# Review of a minibinder interface with a Staphylococcus massiliensis ABC transporter ATP-binding protein

The starting design was a 68-residue, three-helix minibinder against the ATP-binding protein of a Staphylococcus massiliensis ABC transporter. All structures and binding outcomes here came from computation, and none was measured.

Target sequence: MIKINHFTKIFNQRVLFHMLNMEITQGDFYIIRGASGSGKTTLINMLGLIEFPDSGTYTFEGEFINTRKQILNIKRKHFAYIYQNYGLLKNKTVQQNLALPLNVKYKDTQLMSDALETVGMSQAILKQKVVSLSGGEQQRIAIARALIKESTVIFADEPTGNLDEKTSDHIIDIFRDLNKRGKTIIMVTHDPKYFNIGTREYTINQTSCDATLN

Starting design: MSEEDKEKKKLLKKEVKKLEKSVKKQMKKSPSKKGIKQLETIKILKKLAEDFDADGAVAKIVAVKESQ

Computed backbone of the complex, before any changes:
């Protein structure tokens, strides 16, 4: 599904990755792990076409990706992103946040209700402002927004990093259920509890040379 | 692009511009490494808003606001 070859990334005169090779297969639950500051966010952003390497090649479904038009089409059709800070406008309603993606209408309330049910939330919450919700509820709303988009690949950057252990387990169970439904999950975490929950894993060392030898 | 989508894109661009002004004002008053990082995030934000990557744009808006 996603293949990167010879990715080199330099940030502030520091080599984050050198000649990195990685492959994501459709239906993977791919866990990226490493220490704080190891480049986990940079790596998942490059895999998600949000950031770009200084050199190397990217293929999606067997095709080289190198134009802005290709990148936009893939992101709009195939990719969704889940963040540690939930990525919600806190002084807006749940409904307003769910309607943010391209081609989603504010009045698509049946579509929103179905997505909310999938993440264990009632449609009664649609008119509530996000600021009034718990962190676990906010993350479920963010996941529901990804479902409304009908993306095939979900990038999750520390999706439980601001949650207590019980709430974190519930959020991870949602990702497991989505993966069982055929979604490809790429998740960054520093929490050892979740290092072995996926189908594949990659551990970042501080230099990409060690990564390419593994 | 629908009229509703145009309004959402305009909202995102307005939020990014407002955030940039706030960070630049803070950096004039008290330069910091945190402010440099915030300005780098804002560069990414401008691209995300132009591409109408709403999920990515909002997440980074929230990250910058929470770091202030």
């Amino acid at each position: 599904m996603i293949k990167i070859n010879h990715f080199t990334k330099i940030f502030n005169q520091r080599v984050l990755f050198h000649m990195l090779n990685m492959e994501i297969t459709q239906g993977d639950f791919y866990i990226i792990r490493g220490a704080s500051g190891s480049g986990k966010t940079t790596l998942i952003n490059m895999l998600g076409l949000i950031e770009f390497p200084d050199s190397g090649t990217y293929t999606f479904e067997g095709e080289f990706i190198n134009t802005r038009k290709q990148i936009l089409n893939i992101k709009r059709k195939h990719f969704a992103y889940i963040y540690q800070n939930y990525g919600l406008l806190k002084n807006k309603t749940v409904q307003q946040n769910l309607a943010l993606p391209l081609n989603v209408k504010y009045k698509d309330t049946q579509l929103m209700s179905d997505a909310l049910e999938t993440v264990g939330m009632s449609q009664a919450i649609l008119k509530q402002k996000v600021v009034s919700l718990s962190g676990g509820e906010q993350q479920r709303i963010a996941i529901a927004r990804a479902l409304i988009k009908e993306s095939t690949v979900i990038f999750a950057d520390e999706p439980t990093g601001n949650l207590d252990e019980k709430t974190s387990d519930h959020i991870i169970d949602i990702f497991r259920d989505l993966n069982k439904r055929g979604k490809t999950i790429i998740m960054v975490t520093h929490d050892p509890k979740y290092f072995n929950i996926g189908t594949r894993e990659y551990t970042i060392n501080q230099t990409s040379c060690d990564a390419t030898l593994n | 692009m629908s009229e509703e989508d145009k309004e959402k894109k305009k909202l995102l661009k307005k939020e990014v511009k407002k955030l940039e002004k706030s960070v630049k004002k803070q950096m004039k008053k008290s330069p910091s490494k945190k402010g440099i990082k915030q300005l780098e995030t804002i560069k990414i934000l401008k691209k995300l808003a132009e591409d109408f990557d709403a999920d990515g744009a909002v997440a980074k808006i929230v990250a910058v606001k929470e770091s202030q």

Binder helix 1 lay along target residues A99 to Y106. The end of helix 2 and the following loop faced target R68, L72, K75 and R76, while helix 3 ran past target Y83 to K90. Each mutant was made from the working design, the best so far, and compared with it. Edited residues always belong to the binder, and the residues they contact belong to the target.

## The acidic turn and helix 1

The first mutant was D51F+F52I+D53S+D55N. D51 had formed a salt bridge with target R68, packed on L72 and hydrogen-bonded through its backbone to R76. F52 had rested on L102 and D53 had paired with K75, while D55 only grazed the target. The predicted loss was large, and no reliable pose emerged. Removing so much negative charge opposite basic residues may have been responsible.

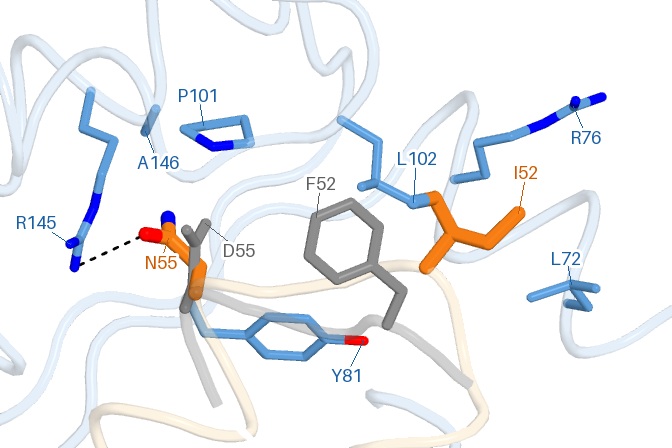
D55N and F52I near target Y81, L102 and R145, with old side chains in gray, new ones in orange and target residues in blue. The close-ups each come from a single predicted structure, whose polar contacts are dashed; the text counts only contacts that most of the models share.

D51T+E66Y replaced the acids that paired with target R68 and K90. This mutant was far less likely to bind, by the model, which could not place it with confidence. Neither new side chain carried a charge, so both salt bridges were presumably forfeited.

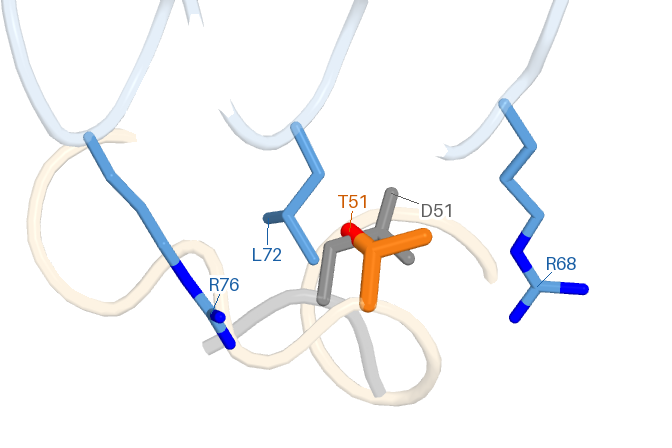
D51T beside target R68, L72 and R76.

In D5M+E50P+G56A+K60L, the main contact at stake was D5, which lay against target L102 and hydrogen-bonded to the N103 backbone. The other three had scarcely reached the target. Predicted binding was much weaker, with no dependable pose. Methionine is a poor substitute for that hydrogen bond, and proline could have distorted helix 2.

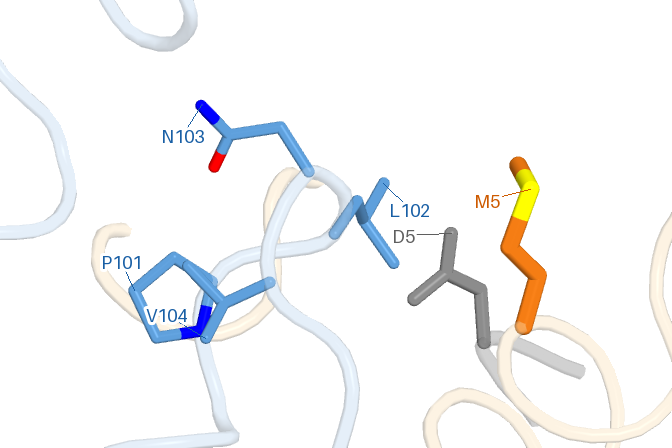
D5M beside target L102 and N103.

K8F+D51E lengthened the acid facing target R68 and replaced a lysine that packed on L100 and hydrogen-bonded to the backbones of A99, P101 and V104. The modelled interface deteriorated sharply and the pose became uncertain. Lysine's ammonium group can donate to several backbone carbonyls at once, which phenylalanine cannot, making K8F the likelier cause.

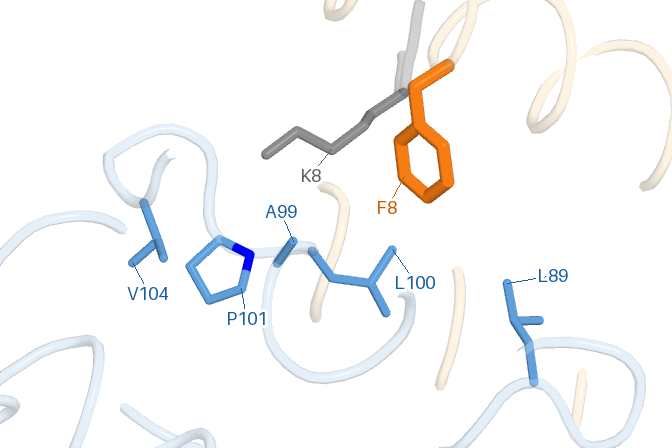
K8F among target A99, L100, P101 and V104.

S2D+D51N added an acid where S2 had no lasting contact and neutralized the partner of target R68. Predicted binding was essentially unchanged. N51 kept the L72 packing and the backbone bond to R76 but lost the salt bridge, while D2 formed one with K105. Either the R68 pairing was dispensable or the new one compensated. The starting design stayed in place.

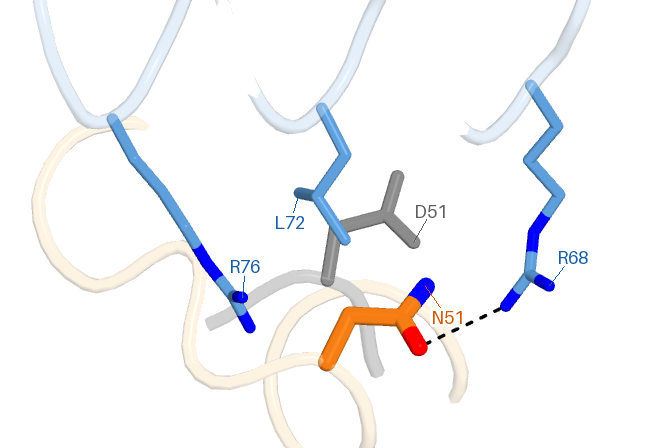
D51N facing target R68, L72 and R76.

K8W+L48H changed the lysine bonded to the target backbone, along with a leucine that brushed I50 and K75. The predicted effect was strongly negative, leaving no trustworthy pose. Tryptophan probably could not reproduce lysine's hydrogen bonds, though histidine may also have upset the binder's own packing.

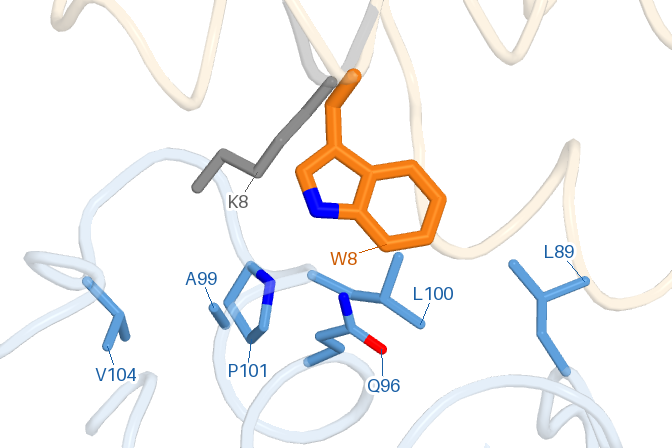
K8W near target A99, L100, P101 and V104.

## Helix 3 and the contacts on either side

A59V+V62K altered two neighbors on helix 3. A59 had packed on target Y83 and bonded through its backbone to N85, which V62 also touched. The model made this mutant much less likely to bind and gave it no convincing placement. A lysine near target K90 may have been repelled, or a branched residue at 59 may have fitted poorly.

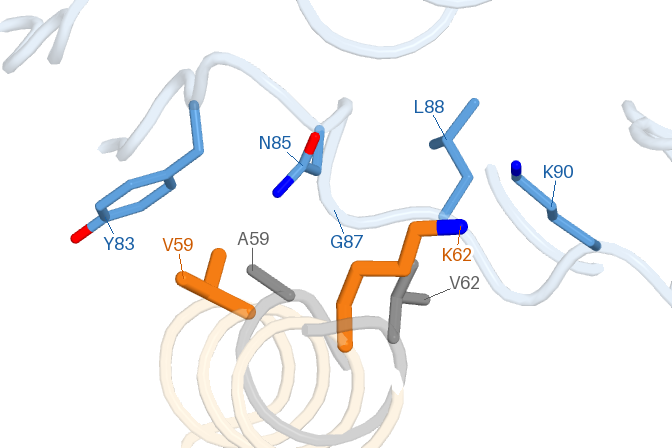
A59V and V62K near target Y83, N85 and K90.

E4D+D5Y+D51E+D55M spanned both helix 1 and the acidic turn. E4 and D5 had bonded to the backbones of target Y106 and N103, D51 had paired with R68, and D55 had sat loosely near Y81 and R145. The result was a predicted loss. E51 kept its salt bridge, M55 packed on Y81, L100 and R145, and binder E15 reached K92. However, D4 and Y5 made neither backbone bond, and binder K8 no longer packed on L100. Loosening helix 1 apparently outweighed the additions.

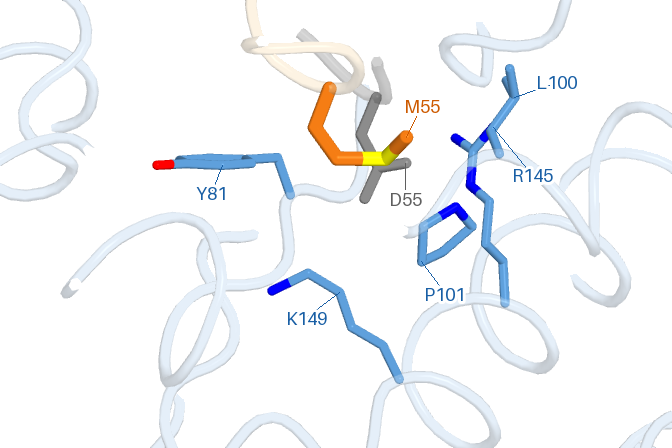
D55M among target Y81, L100 and R145.

K47E+A59H changed a lysine with no persistent target contact and the alanine against Y83. The predicted gain was large, and this became the working design. H59 packed on Y83 and hydrogen-bonded to N85, while binder I61 came to rest on L89. Histidine's compact, polar ring plausibly suited this aromatic and amide pair. E47 made no steady contact, but an indirect contribution could not be excluded.

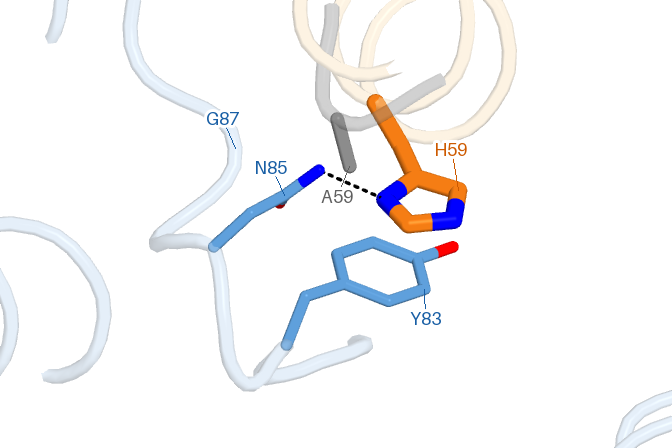
A59H beside target Y83 and N85.

M1I+E4Y+K8M+E66K replaced binder residues that touched target L102, K105 and Y106, the A99 to V104 backbone, and K90, respectively. Predicted binding fell steeply, and no pose could be trusted. Methionine kept roughly lysine's length without its hydrogen-bond donors, and K66 would have put like charges together, so several explanations were open.

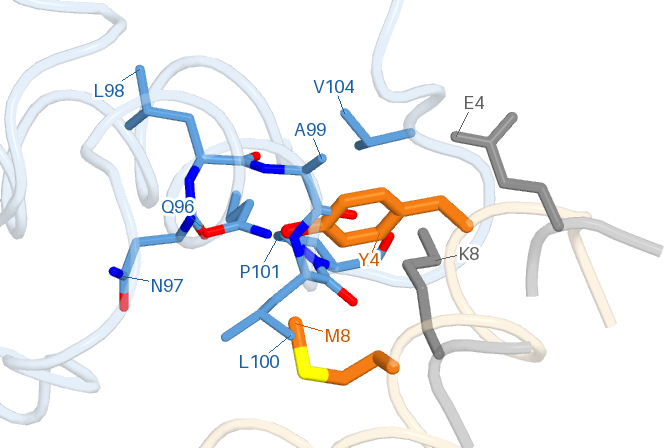
E4Y and K8M, with the mutant overlaid on the earlier design's pose, near target A99, L100, P101 and V104.

## Helix 3 along the Y81 to K90 stretch

V62N, made alone, replaced a valine that packed on target N85 and G87. The modelled interface deteriorated. N62 hydrogen-bonded to the L88 backbone but gave up that packing, and the binder also lost I61's contact with L89 and E66's salt bridge with K90. The new bond seemed a poor trade for a close fit.

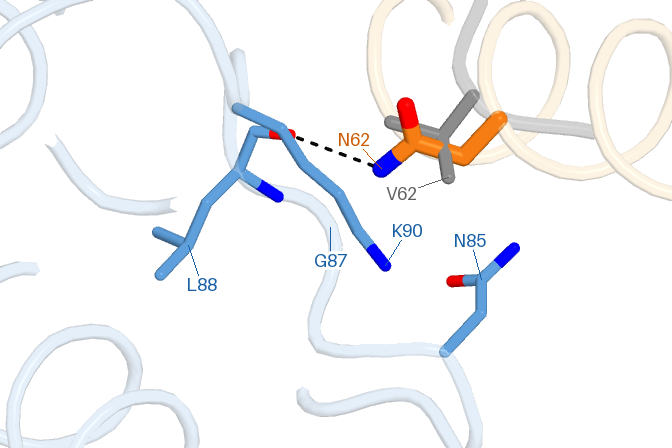
V62N near target N85, G87 and L88.

H59W+V62S enlarged the ring on target Y83 and N85 and shrank the valine on N85 and G87. A large predicted loss followed. W59 packed on I50 and Y83 without the hydrogen bond to N85, and S62 hardly reached N85. Both edits loosened the hold on that asparagine, and either could have been responsible.

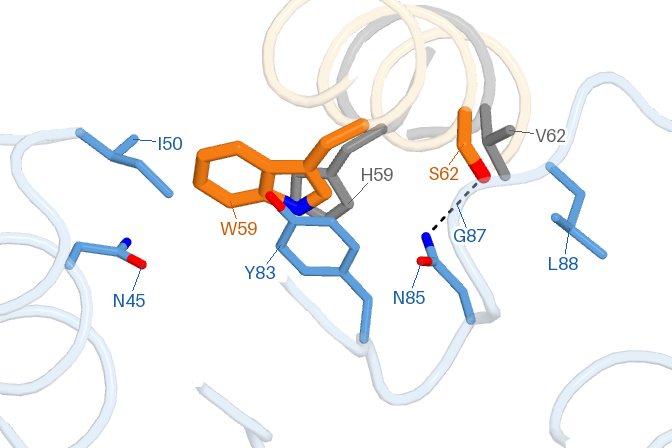
H59W and V62S near target I50, Y83 and N85.

G56Q added a side chain where glycine had only skimmed target Y83. Predicted binding was stronger, and the edit was carried forward. Q56 packed on I50 and Y81 and hydrogen-bonded to Y83. Glutamine was evidently long enough to fill the gap and offer a polar tip, and replacing glycine may also have steadied the helix.

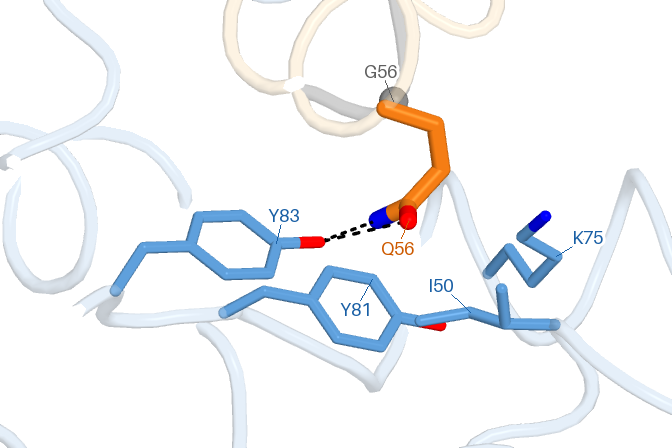
G56Q among target I50, Y81 and Y83.

A49V+A54V+V58L+A63N enlarged four side chains. A49 had no stable target contact, A54 and A63 were by now barely in reach of L100 and N85, and V58 lay on G87, L88 and L89. The modelled interface improved, and all four edits joined the working design. V54 and L58 both packed on L100, with L58 keeping G87 and L89, and N63 hydrogen-bonded to N85. V49 remained out of contact. Binder K8 added packing on A99, and D55 bonded to the Y81 backbone. Better burial of L100 was a plausible reason, although no edit was tested alone.

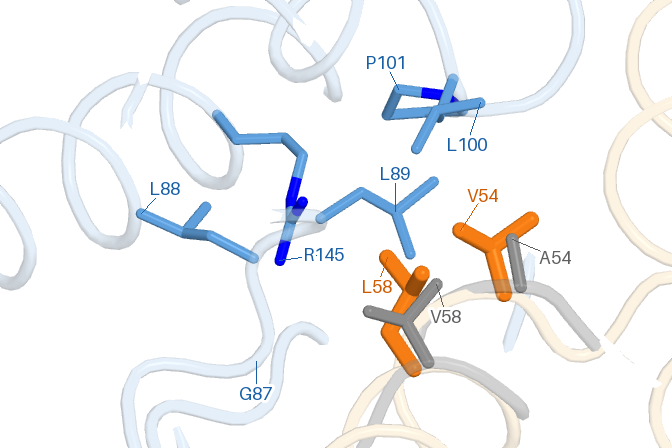
V58L and A54V around target G87, L89 and L100.

## Around target L89

L11F+E66D changed two residues with only marginal contacts, L11 near target L89 and K92, and E66 near N85 and K90. The predicted effect was neutral, and neither edit was kept. F11 packed on L89, K92 and L100, and D66 formed a salt bridge with K90. The contacts did not explain why nothing was gained.

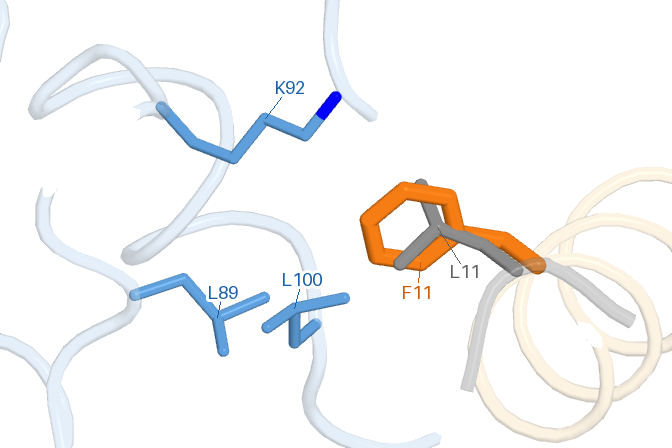
L11F beside target L89, K92 and L100.

V62T swapped a methyl for a hydroxyl on the valine lying against target N85 and G87. By the model, the mutant was about as likely to bind as the working design, which kept valine. T62 still packed on N85, though not on G87. Threonine shares valine's branched shape, which may explain why it was tolerated where asparagine was not.

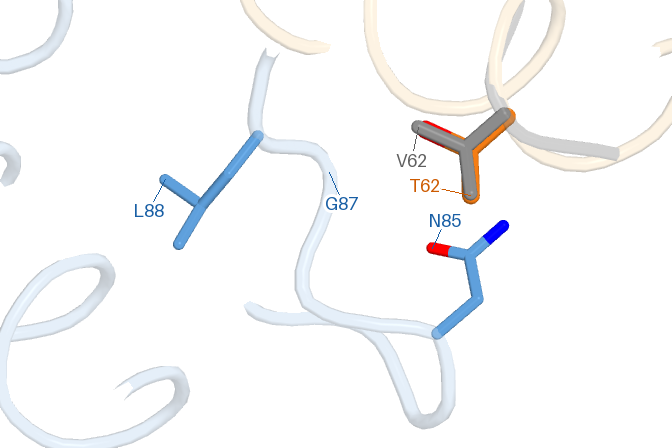
V62T near target N85 and G87.

K8F+L11Q replaced the lysine bonded to the backbones of target A99, P101 and V104, and the leucine at the edge of L89 and K92. Predicted binding was far weaker. F8 kept only the L100 packing, and Q11 held no steady contact. Binder E4 and D5 lost their backbone bonds, and D5 left L102 to pair with R76. Binder D53 and V62 picked up L72 and L88, apparently without compensating. The pattern suggested that helix 1 had slipped without its lysine.

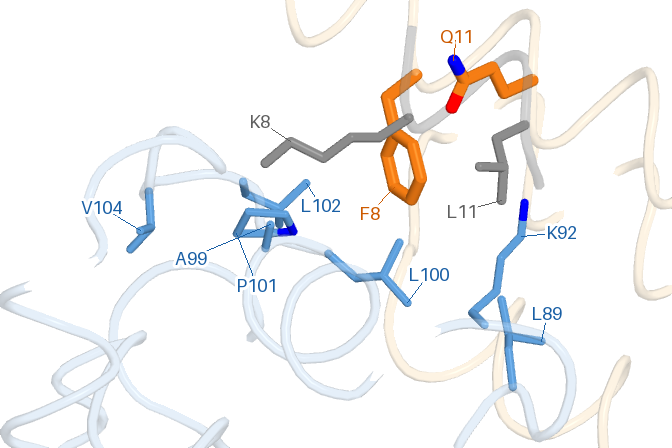
K8F and L11Q near target L89, A99, L100, P101 and V104.

## What the target wants from a binder

The best design carried K47E+A49V+A54V+G56Q+V58L+A59H+A63N. It had a confidently modelled interface and much stronger predicted binding than the start.

Final design: MSEEDKEKKKLLKKEVKKLEKSVKKQMKKSPSKKGIKQLETIKILKELVEDFDVDQALHKIVNVKESQ

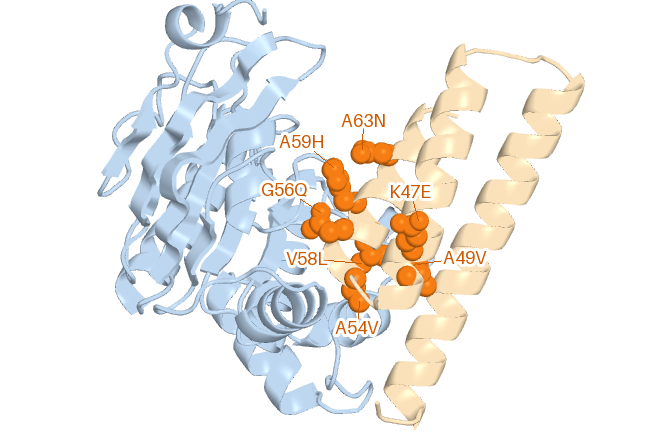
The whole final complex, with the target in pale blue, the binder in pale orange and the side chains changed from the start as orange spheres.

On helix 1, the predictions favored K8 donating hydrogen bonds to the target backbone at A99, P101 and V104, supported by E4 and D5. Every mutant with a hydrophobic residue at 8 fared far worse, although each carried other edits.

At the turn, they favored keeping D51 facing target R68, F52 on L102, D53 paired with K75, and D55, which ended up paired with K149. Asparagine at 51 was tolerated alongside S2D, but the mutant that rewrote the whole turn lost its pose.

The predicted gains centered on helix 3. The favored arrangement put polar side chains, Q56, H59 and N63, against target Y81, Y83 and N85, and aliphatic V54 and L58 over L100. Position 62 suited a small branched residue, valine or threonine. The predictions argued against asparagine there and, less directly, against serine or lysine at 62 and valine or tryptophan at 59. Extra packing or salt bridges did not by themselves assure a predicted gain, least of all when helix 1 gave up its hydrogen bonds to the target backbone.